Q: The starting design is a nanobody against the MHD2 domain of the uncharacterized Schizosaccharomyces pombe protein C11E3.02c.

Target: EAAIYELLDYFDLNFSIIAKHLTKDVFVTVMSYVWDEVVCTTEELLLPPVSVKPINRKPLSPAQMAIVYRWLQFLKDYFYANGEGVKLPVLETDHYKELLRVQEYYDKPTDFLLQEC

Nanobody: QVQLQESGGGLVQPGGSLRLSCAASGFDFSRSAMSWVRQAPGEGREWVSSIRANGDKTYYDDSVKGRFTIARDNVKNTLYLLMDSLKSDDTAVYYCTTLAINIDRPSVTRVWGQGTQVTVSS

How does it sit?

A: Its CDR3 loop lies across the target's helices. Numbered sequentially, not by an antibody scheme, binder residues Leu99, Ile101, Ile103, Pro106 and Val108 cover a hydrophobic patch around target Tyr5, Leu8, Phe74 and Tyr78. Binder Arg110 and Asp61 form salt bridges with target Asp12 and Lys20, respectively. However believable, all structures and binding effects here are computed, not measured.

Q: With that as the template, what comes of swapping isoleucine 101 to leucine and proline 106 to tryptophan?

A: The pair is predicted to be neutral, so the template stays. Leu101 touches the same target residues as isoleucine. Trp106 adds contact with target Arg70, but binder Ile103 loses its backbone hydrogen bond to that residue, so gains and losses may cancel.

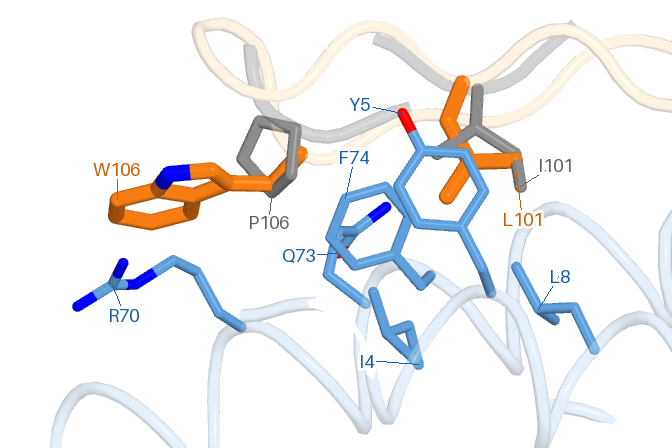
Isoleucine 101 to leucine and proline 106 to tryptophan, old side chains gray and new orange, with target residues including Tyr5, Arg70 and Phe74 in blue. In every panel, a dashed line is a polar contact in that particular model; a bond that most other predictions lack is treated as absent in the text.

Q: What about leucine 99 to lysine, serine 107 to phenylalanine and threonine 109 to serine?

A: This variant ranks far lower. In the template, Leu99 rests against target Leu8, Asp12 and Tyr78, and Thr109 hydrogen-bonds to target Asn82. A charge at the largely hydrophobic 99 site could be costly, but the variant cannot be placed reliably, leaving the cause open.

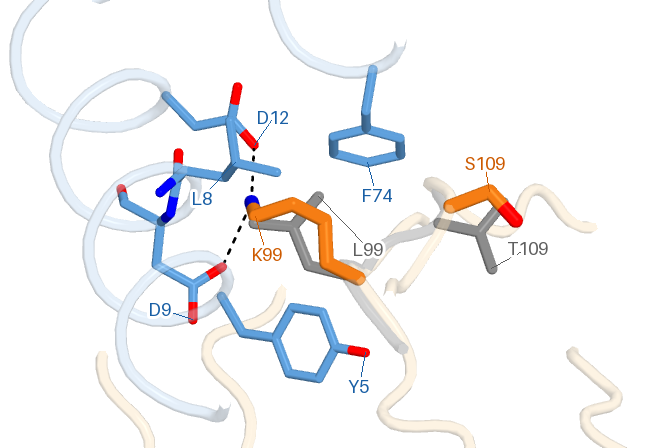
Leucine 99 to lysine and threonine 109 to serine, with the old binder laid onto the new pose, near target Leu8 and Asp12.

Q: And arginine 52 to lysine with isoleucine 103 to phenylalanine?

A: Computed binding goes up, and this becomes the template. Phe103 keeps the contacts with target Glu1, Tyr5 and Arg70 and also reaches Ile4 and Phe74. Neither residue at binder position 52 touches the target steadily, so the ring's wider coverage is the likelier explanation, though the swaps are not separated.

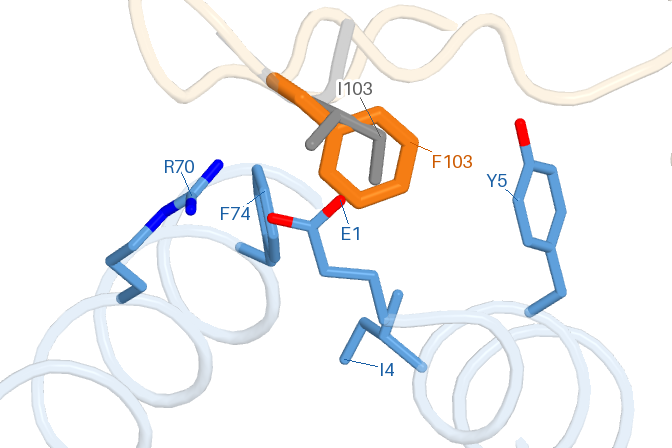
Isoleucine 103 to phenylalanine among target Glu1, Ile4, Tyr5 and Phe74.

Q: How do arginine 31 to methionine, alanine 100 to valine and isoleucine 101 to valine fare?

A: They rank slightly higher and are all carried forward. Met31, in CDR1, keeps target Tyr5 and adds Ala2. Val101 gives up target Leu8 while holding Tyr5 and Phe74, and Val100 has no lasting contact. An uncharged residue 31 may suit that surface, but no single swap can be credited.

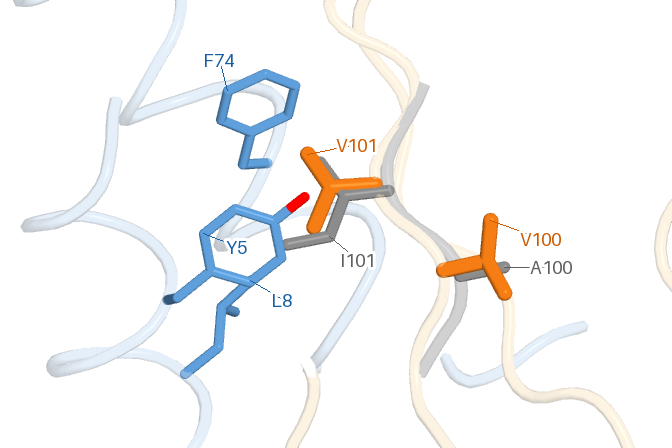
Alanine 100 to valine and isoleucine 101 to valine, with target Tyr5, Leu8 and Phe74.

Q: What of methionine 31 to isoleucine, phenylalanine 103 to isoleucine and proline 106 to valine?

A: The variant is slightly inferior by the score. Ile31 loses target Ala2, and Ile103 loses target Glu1 and Ile4. Added contacts, such as Val106 against target Gln73, apparently do not quite repay the shorter reach.

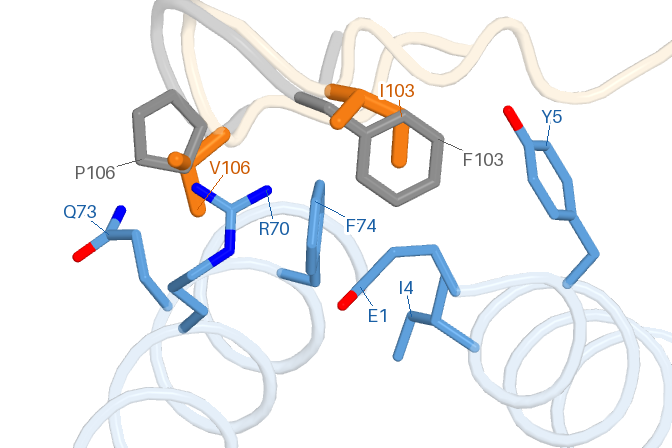
Phenylalanine 103 to isoleucine and proline 106 to valine, with target Ile4, Gln73 and Phe74.

Q: And valine 101 to isoleucine with phenylalanine 103 to isoleucine?

A: Restoring these starting residues is predicted to be deleterious. Ile101 regains target Leu8, but Ile103 lacks the ring's contacts with target Glu1, Ile4 and Tyr5. Covering the start of that helix seems to matter more.

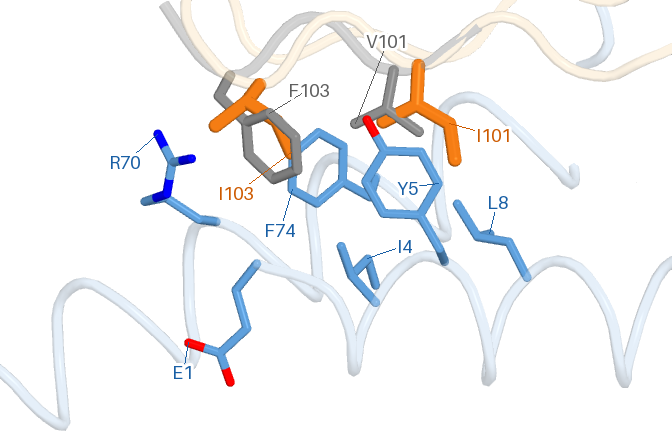
Valine 101 to isoleucine and phenylalanine 103 to isoleucine, with target Ile4, Tyr5, Leu8 and Phe74.

Q: What happens with leucine 99 to tryptophan, proline 106 to serine and valine 108 to methionine?

A: Computed binding drops sharply. The template's three residues meet target Tyr78, Phe74 and Leu8 between them. Larger side chains might crowd that patch, and serine might loosen the loop, but there is no trustworthy model of the new complex to check.

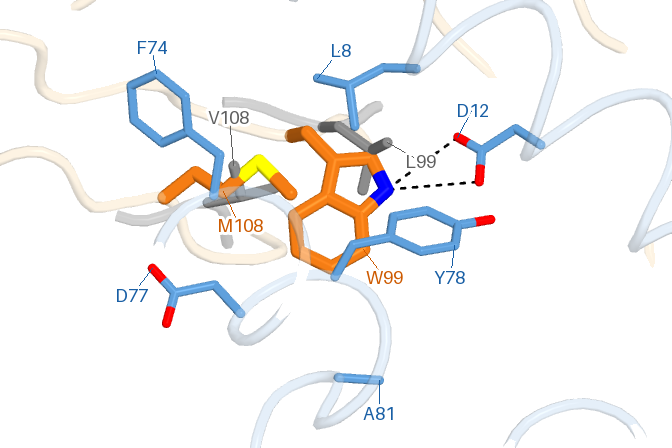
Leucine 99 to tryptophan and valine 108 to methionine, with target Leu8, Phe74 and Tyr78.

Q: How about lysine 52 to asparagine and arginine 110 to tyrosine?

A: That variant is far inferior by the score, and its placement is uncertain. Binder Lys52 only grazes target Glu6 in the template, whereas Arg110 pairs with target Asp12. Tyrosine cannot form that salt bridge, a plausible reason for the fall.

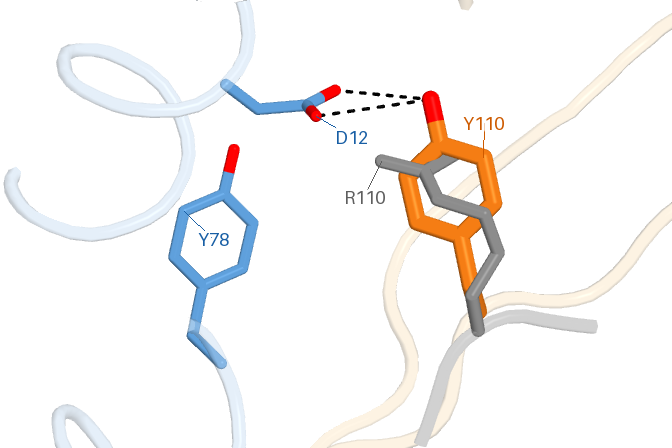
Arginine 110 to tyrosine beside target Asp12 and Tyr78.

Q: And serine 50 to leucine with asparagine 102 to aspartate?

A: These swaps are predicted to be beneficial and enter the template. Before and after, binder position 50 merely brushes target Leu13, and 102 brushes target Phe74. Elsewhere, binder Lys52 replaces Ala33 against target Asp9, and Pro106 picks up target Gln73. The contacts do not clearly explain the gain.

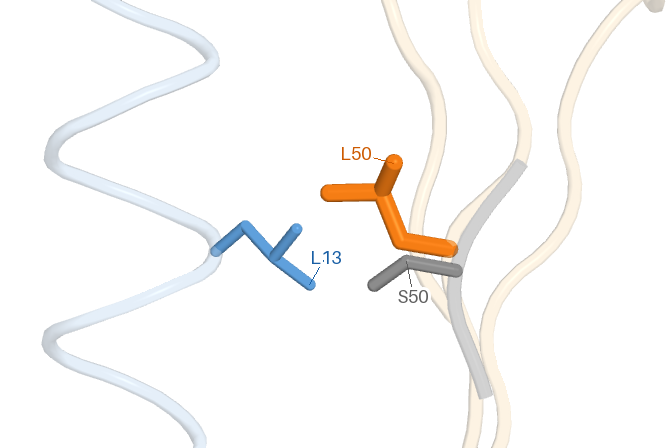
Serine 50 to leucine near target Leu13.

Q: What do alanine 33 to arginine and phenylalanine 103 to tyrosine do?

A: Together they rank far lower. Arg33 gains salt bridges to target Asp9 and Asp12, but binder Lys52 and Leu99 lose their contacts with those residues. Tyr103 also lets go of target Ile4 and Tyr5. New salt bridges need not pay for lost packing, since charged groups must shed water to pair.

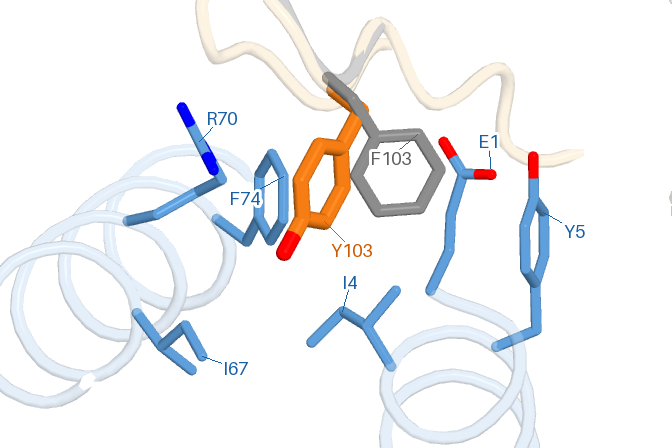
Phenylalanine 103 to tyrosine among target Ile4, Tyr5, Arg70 and Phe74.

Q: What about methionine 31 to tryptophan and valine 101 to methionine?

A: The prediction is strongly deleterious. Trp31 adds target Ala2 and Met101 adds target Ile4 and Leu8, while binder Trp47 and Lys52 part from target Leu13 and Asp9. The extra bulk may shift the nanobody, though the contacts hardly account for so large a loss.

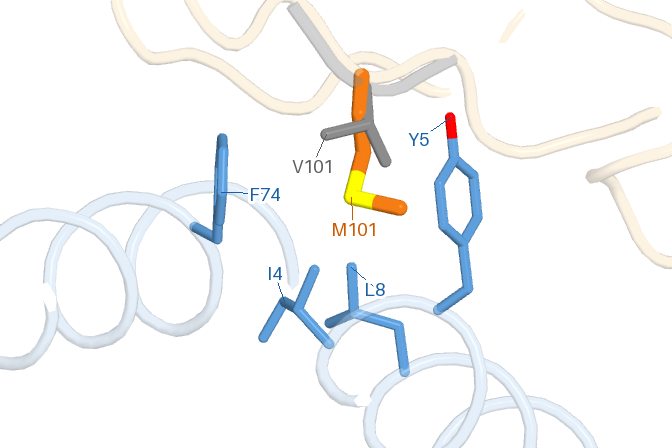
Valine 101 to methionine with target Ile4, Tyr5, Leu8 and Phe74.

Q: And proline 106 to tyrosine with serine 107 to isoleucine?

A: Computed binding goes down steeply. Tyr106 meets target Arg70, Gln73 and Phe74 just as proline does, and binder residue 107 stays peripheral, so local contacts offer no explanation. Farther off, binder Trp47 and Lys52 again lose target Leu13 and Asp9 while CDR1 gains contacts, suggesting altered seating.

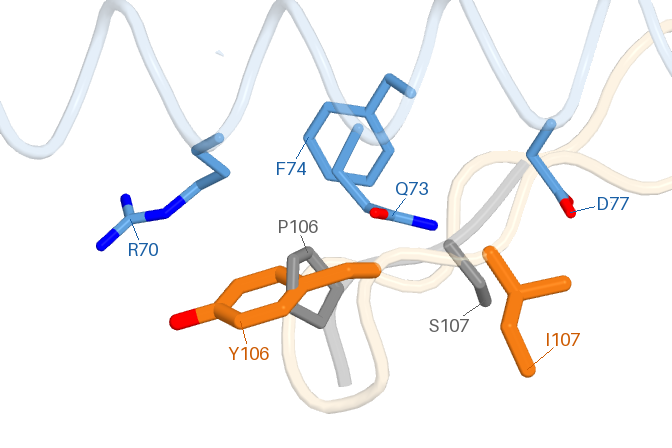
Proline 106 to tyrosine and serine 107 to isoleucine, with target Arg70, Gln73, Phe74 and Asp77.

Q: How do proline 106 to glycine and valine 108 to isoleucine compare?

A: By the score, they are far inferior to the template. Gly106 gives up proline's packing and probably makes the loop more flexible. Ile108 touches more of the target than valine, but its backbone hydrogen bond to target Asp77 is gone. Either loss could matter.

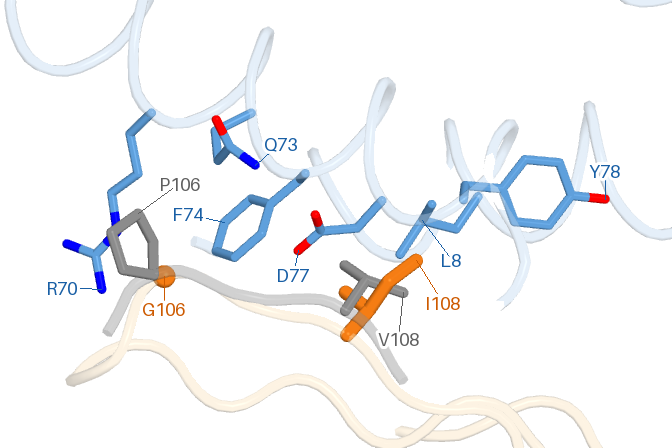
Proline 106 to glycine and valine 108 to isoleucine, with target Leu8, Phe74 and Asp77.

Q: What comes of leucine 99 to methionine and phenylalanine 103 to asparagine?

A: The variant ranks much lower. Met99 keeps leucine's partners and adds target Leu8, but small, polar Asn103 abandons target Glu1, Ile4 and Tyr5 and only skims Phe74. Uncovering that patch is the likelier cause.

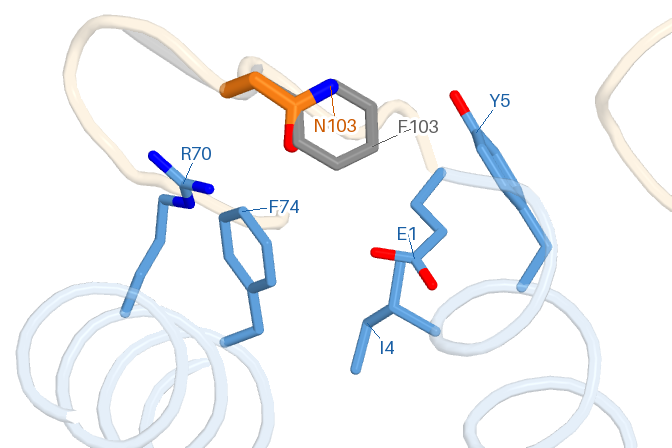
Phenylalanine 103 to asparagine with target Glu1, Ile4, Tyr5 and Phe74.

Q: And leucine 50 to valine with phenylalanine 103 to glutamate?

A: Computed binding goes down. Val50 settles against target Leu13, but Glu103 loses the ring's packing and brings a negative charge near target Glu1, where repulsion is expected.

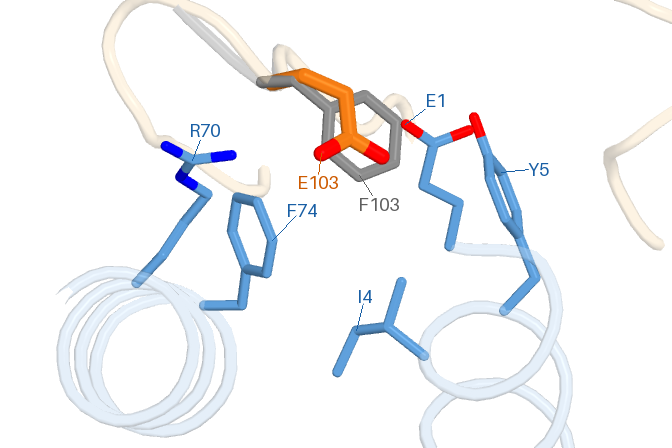
Phenylalanine 103 to glutamate near target Glu1, Ile4 and Tyr5.

Q: What about methionine 31 to tyrosine, leucine 99 to valine and phenylalanine 103 to tyrosine?

A: The combination is predicted to be slightly deleterious. Tyr31 keeps target Tyr5, and Val99 trades target Asp12 for Leu8. Tyr103 loses target Tyr5 but holds Ile4 and Phe74 and hydrogen-bonds to the backbone of Glu1. This milder result suggests that Tyr103 alone does not explain the large drop when it accompanies Arg33.

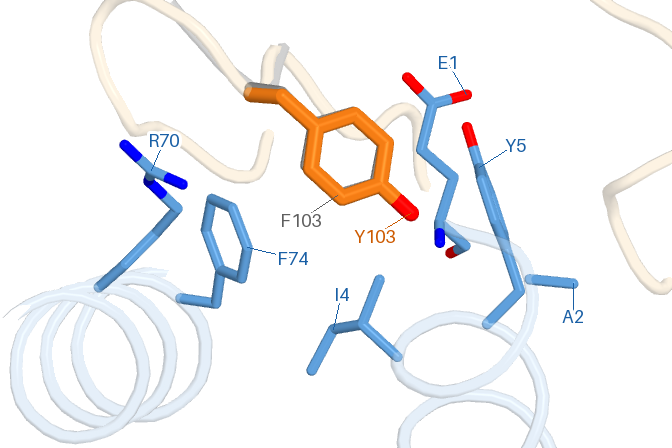
Phenylalanine 103 to tyrosine with target Glu1, Ile4, Tyr5 and Phe74.

Q: Which design is best overall?

A: The template carrying Met31, Leu50, Lys52, Val100, Val101, Asp102 and Phe103. It ranks far higher than the start, and its interface is predicted with moderate confidence.

Its sequence: QVQLQESGGGLVQPGGSLRLSCAASGFDFSMSAMSWVRQAPGEGREWVSLIKANGDKTYYDDSVKGRFTIARDNVKNTLYLLMDSLKSDDTAVYYCTTLVVDFDRPSVTRVWGQGTQVTVSS

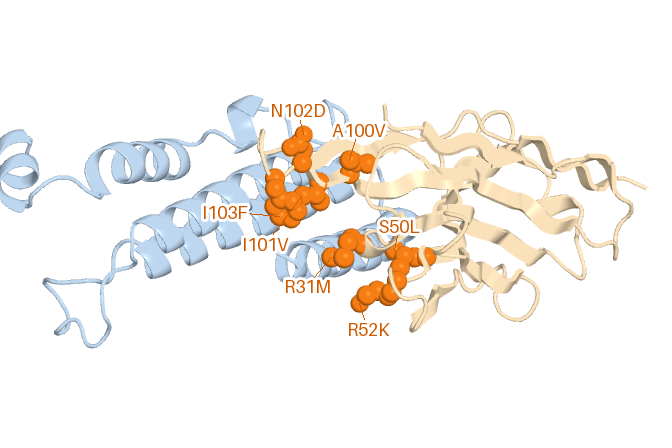
The whole final complex, target pale blue and binder pale orange, with side chains that differ from the start as orange spheres.

Q: What does this target want from a binder?

A: The predictions favor a hydrophobic CDR3 fitted over target Ile4, Tyr5, Leu8, Phe74 and Tyr78. On the binder, that means phenylalanine at 103, modest aliphatic side chains at 99, 101 and 108, and a backbone hydrogen bond from 108 to target Asp77. Proline serves at 106, although a variant with tryptophan there is neutral.

Around this core, binder Met31 covers target Tyr5, and binder Trp47 and Tyr59 cover target Leu13. Charges complement each other too: binder Arg110, Lys52, Arg45 and Asp61 pair with target Asp12, Glu6, Glu84 and Lys20, respectively.

The predictions disfavor small polar or acidic residues at 103, lysine or tryptophan at 99, glycine at 106, added bulk at 31 and 101 together, and losing Arg110. Because the swaps come in groups, each preference is an inference, and extra contacts alone are no assurance of better computed binding.